Reading a nanobody interface with a secondary thiamine-phosphate synthase enzyme

The target is a bacterial protein, a secondary thiamine-phosphate synthase enzyme, and the binder is a nanobody of 119 residues.

Target sequence: MQTLRVTTERHEEMVDITSEVRRAVRDNDWRDGALLVYCPHTTAAITVNEGADPDVQRDILTTLRRLVPLEGDYRHSEGNSDAHVKSSLTGCGQLVVVADGEVKLGTWQHVYFCEFDGPRSRNVWLQFLPGGA

Starting nanobody: QVQLVESGGGLVQAGGTLKLSCAASGSISRLHVMAWYRQAPGKQRELVASIFRKGRTNYADSVKGRFTISKDNAENTLYLRMNSLKPEDTAVYYCKAAHITTTTYEDYWGQGTQVTVSS

Folding the sequences together gives this model.
């Protein structure tokens, strides 16, 4: 397992970690299998989505804010219930295809660390699952 | 628009204490998060501490237990009390604030204040 450090600078943001993931695959010589990209935080998440148009990330964050308002009738004493809900809706992990020593993504796909309660110093866990053949 | 002005920096001996202030030109009670960042020469800017609207705080590991972030909504001022200062704490310290609506994200930054810790 490899740990990536991600520094977030905004309360809500999507940080493109695709390059860091690709580097980890090369540096560890992970050849064929699946890579679990895992967020071990309850107020952040991992998603795979478009990297070519920054309006996609803006629309995702804006829409999540509309669906799960920053303020509401929440009982959590920390006052960040919206971040917990967004984390659960988005998901804490993604499986990424690794073949021939390369991360296999569609033309527009990037791997994002989604911050919902920043700014923070965060971790991402990369766990390789070797393929059987 | 919110303007942020830092003060309280200076030269201090290792082991010493400083209190930084960040005066805001408007109400800070509605700001979602305020934070202190620092940047040492040749290094990337790093988060030092943050405080959320309802008082929850977060600290970088390197300063936890030594630094305390606080705010005073009546004075519209953010503070950073720095105890047990080390030469590694030498940096320009920046105040940051954010206001978030459903459709907008507004960041405000101060100009910075120099903190120098001598051995």
């Amino acid at each position: 397992m490899q740990t990536l450090r991600v520094t977030t600078e905004r309360h809500e943001e999507m940080v493109d970690i695709t390059s860091e993931v690709r580097r980890a695959v090369r540096d560890n010589d992970w050849r064929d299998g699946a890579l679990l990209v895992y967020c071990p935080h309850t107020t952040a998440a991992i998603t795979v989505n478009e990297g070519a148009d920054p309006d996609v990330q803006r629309d995702i964050l804006t829409t999540l804010r509309r669906l799960v308002p920053l303020e509401g009738d929440y009982r959590h004493s920390e006052g960040n219930s919206d971040a917990h809900v967004k984390s659960s809706l988005t998901g804490c992990g993604q499986l990424v295809v690794v073949a021939d020593g390369e991360v296999k993504l569609g033309t527009w796909q990037h791997v994002y660390f989604c911050e919902f309660d920043g700014p923070r110093s965060r971790n991402v866990w990369l766990q390789f699952l070797p393929g059987g053949a | 628009q919110v303007q942020l002005v830092e003060s309280g920096g200076g030269l201090v001996q290792a082991g010493g204490t400083l209190k930084l202030s960040c005066a805001a030109s408007g109400s800070i009670s509605r700001l979602h998060v305020m934070a202190w960042y620092r940047q040492a020469p040749g290094k990337q800017r790093e988060l030092v501490a943050s405080i959320f609207r309802k008082g929850r705080t977060n600290y970088a590991d390197s300063v936890k237990g030594r630094f305390t972030i606080s705010k005073d909504n009546a004075e519209n001022t953010l503070y950073l009390r720095m105890n047990s200062l080390k030469p590694e704490d030498t940096a320009v310290y920046y105040c940051k604030a954010a206001h978030i609506t459903t459709t907008t994200y507004e960041d405000y930054w101060g100009q910075g204040t120099q903190v120098t810790v001598s051995s």

The site consists mainly of the target's loop from Glu9 to Glu12, a helical stretch carrying Thr62, Arg65 and Arg66, the loop residues Leu70, Glu71 and Glu78, and the segment from Asp117 to Ser121. Numbering runs sequentially along each chain and follows no antibody scheme.

All structures and binding outcomes here are computed, and none has been checked by experiment. Every substitution is in the nanobody. Each mutant is built from the incumbent, the best design so far, and compared with it.

What is the expected binding outcome of threonine 102 to proline, threonine 103 to tyrosine and threonine 104 to valine?

Prediction: Probably unchanged binding. In CDR3, Pro102 shifts a backbone hydrogen bond from the target's Arg65 to Arg66. Tyr103 rests against Arg66, which threonine only grazed, and position 104 makes no lasting contact either way. The binder's Tyr105 gains a bond to the target's Glu12 backbone, but its Thr101 loses one to Arg65. Gains and losses may cancel, and the starting design stays.

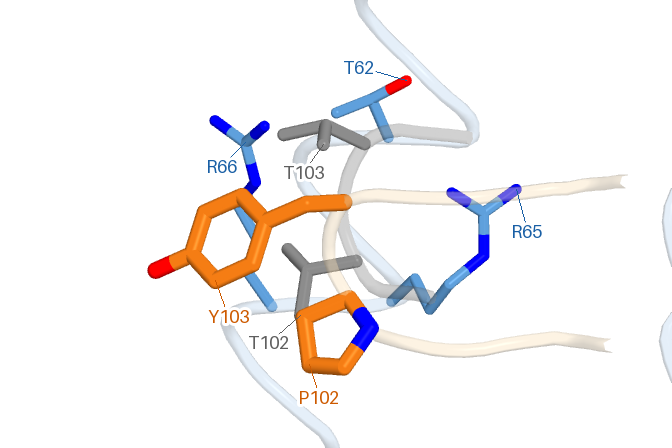
Threonine 102 to proline and threonine 103 to tyrosine beside Thr62, Arg65 and Arg66, with old side chains gray, new ones orange and target residues blue. Throughout, dashed lines are the polar contacts of just the one model drawn; some don't hold up in repeat predictions, and the text doesn't count them.

How would you characterise the effect of phenylalanine 52 to histidine?

Prediction: Favourable, with improved binding. In CDR2, phenylalanine lies against the target's His11 and Gly118. Histidine keeps a flat ring but adds polar nitrogens, and it hydrogen bonds to the target's Asp117 and the backbone of Gly118. A small polar ring seems to suit this acidic spot. The mutant becomes the incumbent.

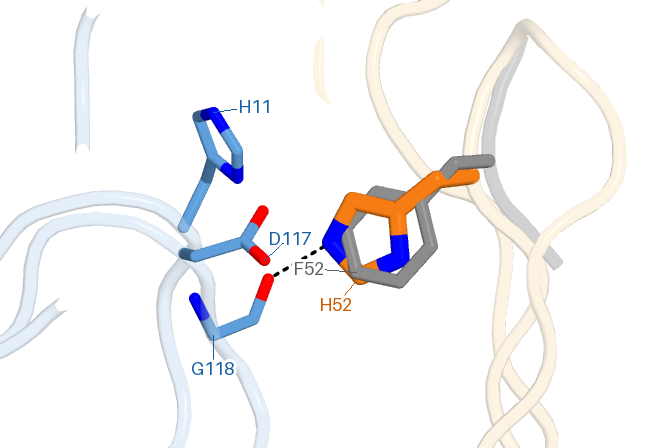
Phenylalanine 52 to histidine, with the target's His11, Asp117 and Gly118.

Suppose we introduce threonine 101 to isoleucine. What happens to binding?

Prediction: Binding decreases sharply. Thr101 in CDR3 makes a backbone hydrogen bond to the target's Arg65, whereas the mutant cannot be placed reliably on the target at all. Isoleucine has the same backbone, so the contacts do not explain this. Threonine's hydroxyl or smaller size may help shape the loop, and it is retained.

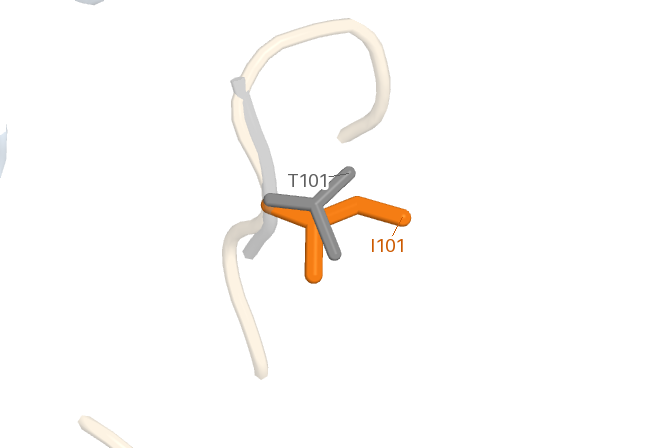
Threonine 101 to isoleucine, with no target residue near enough to draw.

What is the expected outcome of serine 50 to valine with asparagine 58 to tryptophan?

Prediction: Probably improved binding. Both sit in CDR2. Valine touches the target's Pro119 as serine did, but offers the proline ring a nonpolar partner. Tryptophan extends asparagine's contact with the target's Arg120 to Ser121, and the binder's framework Leu47 also reaches Arg120. Better packing plausibly outweighs the loss of the binder's His52 hydrogen bonds, though neither substitution can be credited alone. Both are carried forward.

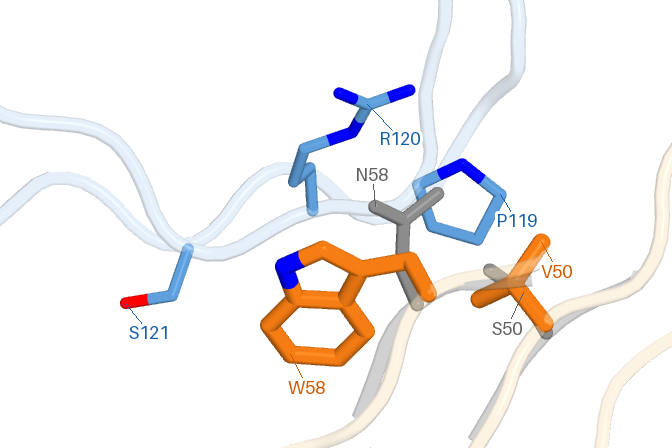
Asparagine 58 to tryptophan and serine 50 to valine, with the target's Pro119, Arg120 and Ser121.

How do lysine 96 to arginine, tyrosine 105 to tryptophan and aspartate 107 to glutamate affect binding?

Prediction: Unfavourably; binding suffers. These CDR3 substitutions look conservative, and Arg96 does preserve the hydrogen bond to the target's Glu9 backbone. Trp105 still lies against the target's Arg10 and His11, but loses tyrosine's bond to the His11 backbone. Glu107 keeps its charge yet loses the salt bridge to Arg10. This loop may demand exact geometry, and the incumbent stands.

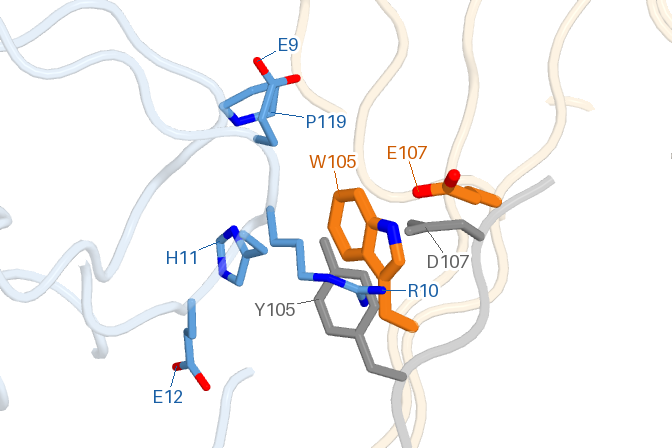
Tyrosine 105 to tryptophan and aspartate 107 to glutamate, near the target's Glu9, Arg10, His11 and Glu12.

What happens if we introduce histidine 52 to tyrosine, tryptophan 58 to asparagine and threonine 102 to proline?

Prediction: Binding decreases. Where histidine leaned on the target's Asp117, Tyr52 bonds to its backbone and touches His11. However, Asn58 only brushes the target's Arg120 and no longer reaches Ser121. Pro102 keeps the backbone bond to the target's Arg65 but gives up packing against Arg65 and Arg66. The lost packing is a likely cause, and none of these substitutions is kept.

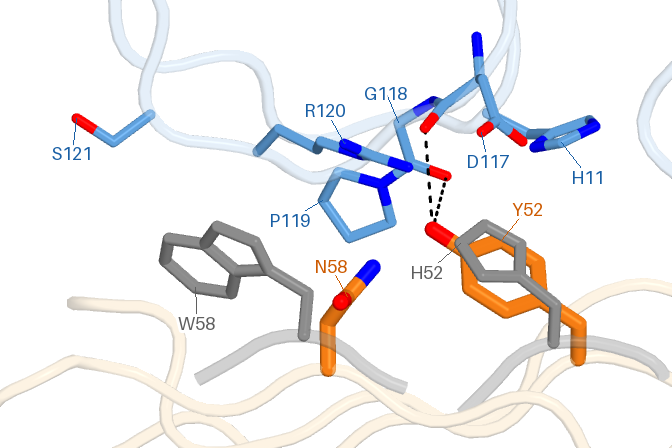
Histidine 52 to tyrosine and tryptophan 58 to asparagine, with the target's His11 and Asp117 through Ser121.

What binding outcome is expected from histidine 99 to tyrosine?

Prediction: Probably unchanged binding. Neither side chain makes a persistent contact with the target. Although the position lies in CDR3, a larger ring apparently has nothing to engage there. The incumbent keeps His99.

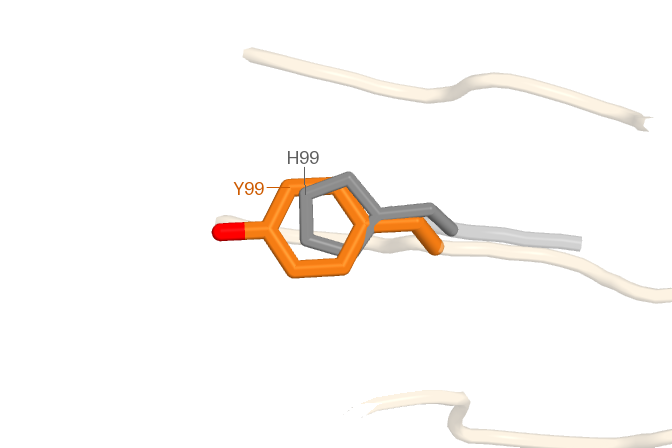
Histidine 99 to tyrosine, with no target residue within drawing range.

How would you characterise the effect of arginine 53 to lysine, tryptophan 58 to tyrosine and lysine 96 to leucine?

Prediction: Unfavourable, with weaker binding. Lys53 in CDR2 maintains the salt bridge to the target's Glu71. The smaller ring of Tyr58 covers the target's Arg120 but not Ser121, and Leu96, lacking lysine's amino group, loses the bond to the Glu9 backbone. The binder's Thr101 also lets go of the target's Arg65. Any of these losses could contribute, and the mutant is set aside.

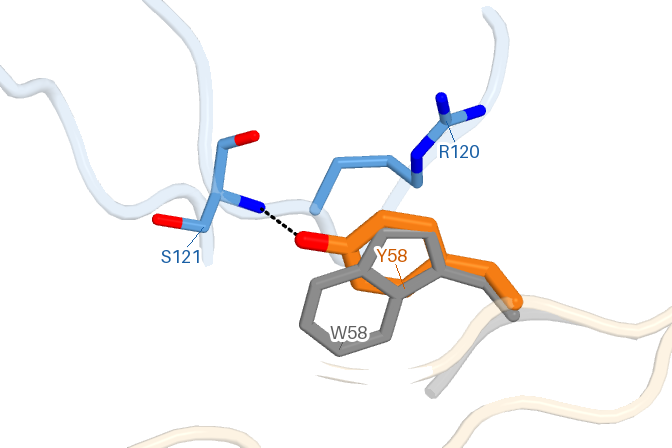
Tryptophan 58 to tyrosine, with the target's Arg120 and Ser121.

Suppose we introduce leucine 31 to phenylalanine, histidine 32 to tryptophan and threonine 103 to tyrosine. What happens to binding?

Prediction: Binding increases. In CDR1, position 31 has no stable target contact before or after. His32 touches only the target's Leu70, whereas Trp32 spans His11, Leu70 and Glu71 and hydrogen bonds to His11. In CDR3, Tyr103 settles against the target's Thr62, which threonine scarcely reached. Broader aromatic coverage is the likely benefit, and all three substitutions enter the incumbent.

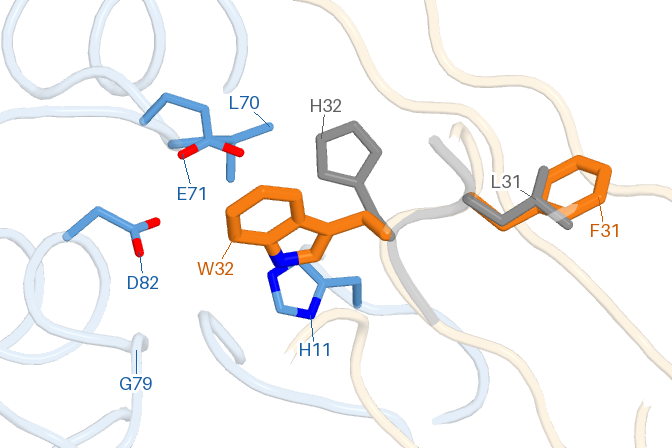
Histidine 32 to tryptophan and leucine 31 to phenylalanine, near the target's His11, Leu70 and Glu71.

What is the expected outcome of lysine 96 to histidine, threonine 102 to aspartate and tyrosine 103 to phenylalanine?

Prediction: Probably greatly diminished binding. The shorter His96 loses the bond to the target's Glu9 backbone. Asp102 might seem a match for the target's Arg65 and Arg66, but it only skims them, forfeiting threonine's backbone bond and packing. Phe103 moves from the target's Thr62 to Arg66. A new salt bridge from the binder's Arg45 to Glu9 apparently cannot compensate, so the incumbent remains.

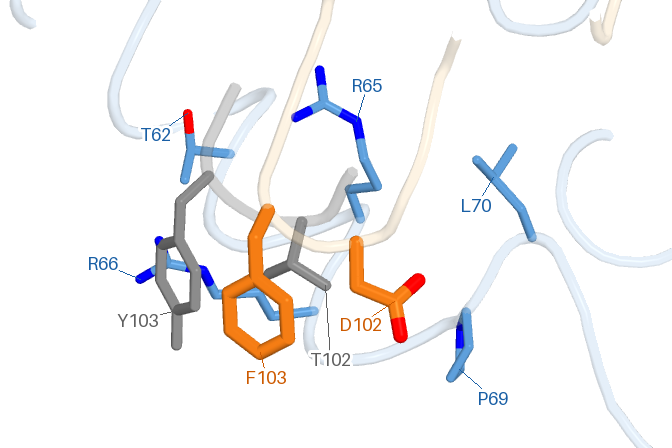
Threonine 102 to aspartate and tyrosine 103 to phenylalanine, near the target's Thr62, Arg65 and Arg66.

How do valine 33 to tyrosine, tryptophan 58 to aspartate and tyrosine 105 to histidine affect binding?

Prediction: Very unfavourably; binding suffers badly. In CDR1, Val33 touches the target's His11 and Pro119, but tyrosine keeps only Pro119. Asp58 meets the target's Arg120 without forming a salt bridge and loses Ser121. His105 stays on the target's Arg10 but drops the bond to the His11 backbone. With losses spread across the interface, no single cause stands out. The incumbent is unchanged.

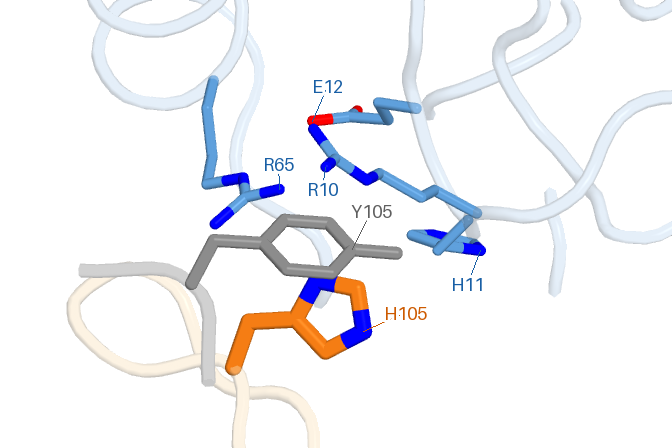
Tyrosine 105 to histidine, with the target's Arg10, His11, Glu12 and Arg65.

What happens to binding if we introduce valine 50 to tyrosine?

Prediction: Binding falls steeply. Tyrosine still touches the target's Pro119 and even adds a hydrogen bond to Arg120. Around it, however, the binder's Val33, Leu47 and His52 lose their contacts with Pro119, Arg120 and Asp117 respectively. The ring is probably too bulky and pushes its neighbours off the target. Val50 stays.

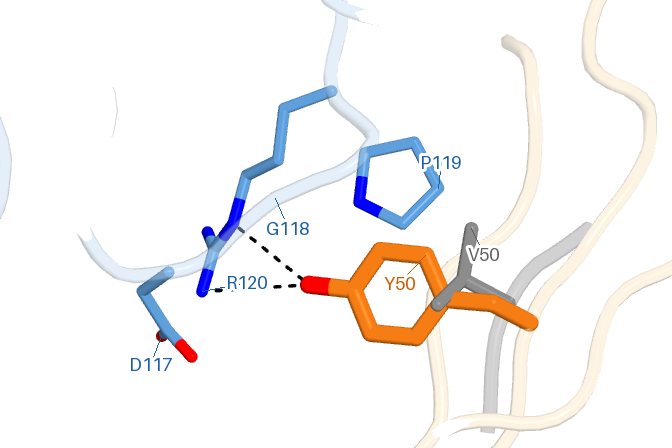
Valine 50 to tyrosine, with the target's Asp117, Gly118, Pro119 and Arg120.

What is the expected binding outcome of tryptophan 32 to histidine with tryptophan 58 to asparagine?

Prediction: Probably diminished binding. Both positions return to their starting residues. His32 holds the target's Leu70 but loses His11 and Glu71, while Asn58 holds Arg120 but loses Ser121. The binder's Arg56 also drops its bond to the target's Glu78 backbone. This supports the value of the tryptophans as a pair, without separating their shares, and both are retained.

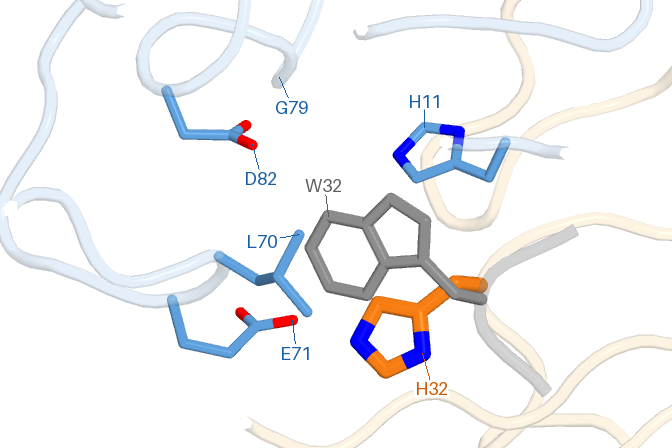
Tryptophan 32 to histidine, near the target's His11, Leu70 and Glu71.

How would you characterise the effect of arginine 53 to lysine, alanine 98 to serine and glutamate 106 to arginine?

Prediction: Neutral, with binding about the same. Lys53 again preserves the salt bridge to the target's Glu71, suggesting that either positive side chain serves. Positions 98 and 106 in CDR3 make no sustained target contact before or after, which may be why even a charge reversal is tolerated. The incumbent holds its place.

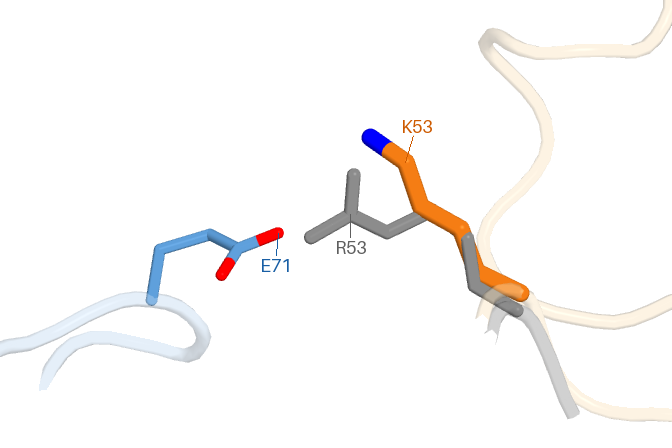
Arginine 53 to lysine, with the target's Glu71.

Suppose we introduce aspartate 107 to glycine. What happens to binding?

Prediction: Binding decreases. Removing the carboxylate removes the salt bridge to the target's Arg10. The binder's Tyr37, Thr101 and Tyr105 also lose hydrogen bonds to the target's Glu9, Arg65 and His11 respectively, although its His52 gains one to Arg120. Aspartate may help position CDR3 as well as supply charge, and it stays.

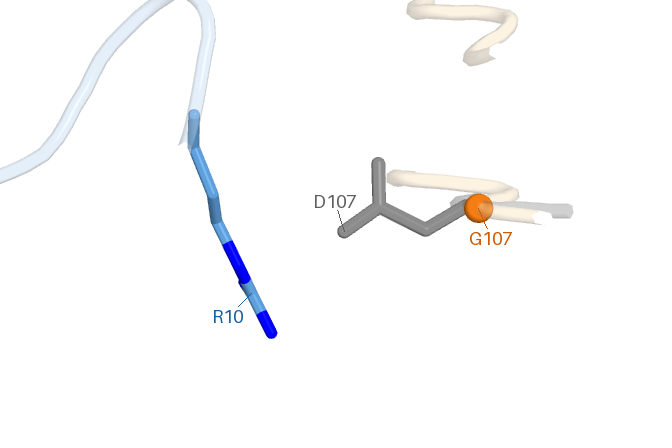
Aspartate 107 to glycine, with the target's Arg10.

What outcome is expected from alanine 35 to leucine, arginine 56 to tyrosine and threonine 101 to valine?

Prediction: Probably much weaker binding. No dependable arrangement of the complex emerges, so there are no new contacts to read. Leucine adds bulk in CDR1 where alanine just reaches the target's Pro119. Tyrosine cannot reproduce the salt bridges from Arg56 in CDR2 to the target's Glu78 and Asp117. Valine, like isoleucine earlier, removes the hydroxyl at position 101. Each is a plausible cause, and none is kept.

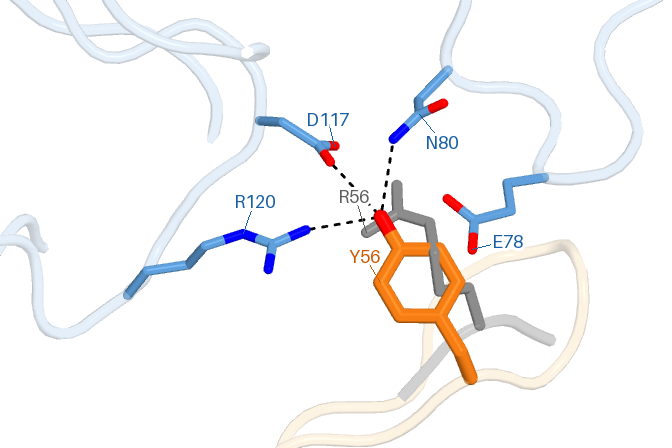
Arginine 56 to tyrosine, with the target's Glu78, Asn80, Asp117 and Arg120.

How does valine 50 to leucine with tyrosine 103 to threonine affect binding?

Prediction: Very unfavourably; binding drops markedly. Leu50 keeps contact with the target's Pro119, but the binder's Leu47, His52 and Trp58 lose their contacts with Arg120, Asp117 and Ser121 respectively, echoing the apparent crowding by Tyr50. Thr103 makes only glancing contact with the target's Thr62, where tyrosine sat firmly. Both substitutions may contribute, and the incumbent stands.

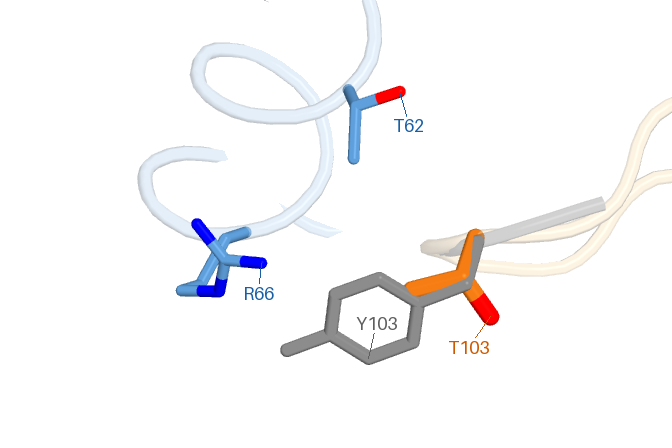
Tyrosine 103 to threonine, with the target's Thr62 and Arg66.

The best design overall carries leucine 31 to phenylalanine, histidine 32 to tryptophan, serine 50 to valine, phenylalanine 52 to histidine, asparagine 58 to tryptophan and threonine 103 to tyrosine. It is predicted to bind far better than the starting nanobody, with moderate confidence in the modelled interface.

Final nanobody: QVQLVESGGGLVQAGGTLKLSCAASGSISRFWVMAWYRQAPGKQRELVAVIHRKGRTWYADSVKGRFTISKDNAENTLYLRMNSLKPEDTAVYYCKAAHITTYTYEDYWGQGTQVTVSS

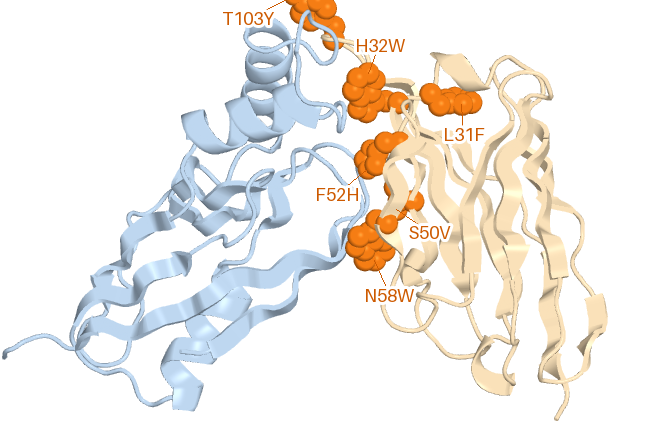
The whole final complex, with the target pale blue, the binder pale orange and side chains that differ from the start as orange spheres.

What does this target want from a binder? The predictions favour broad aromatic side chains where there is room: Trp32 across the target's His11, Leu70 and Glu71, Trp58 over Arg120 and Ser121, and Tyr103 against Thr62, though each was tested only alongside other substitutions. Near the target's Pro119 they favour the compact Val33 and Val50, with the polar ring of His52 beside Asp117.

They also favour keeping the binder's charged partners: Asp107 for the target's Arg10, arginine or lysine at 53 for Glu71, and Arg56 for Glu78 and Asp117. The binder's Tyr37, Lys96 and Tyr105 bond to the backbone of the target's Glu9 and His11, while its Thr101 and Thr102 hold Arg65. The predictions argue against enlarging position 50, making position 101 hydrophobic, shrinking the tryptophans or removing Asp107, and they give no sign that an acid helps merely because a target arginine lies nearby.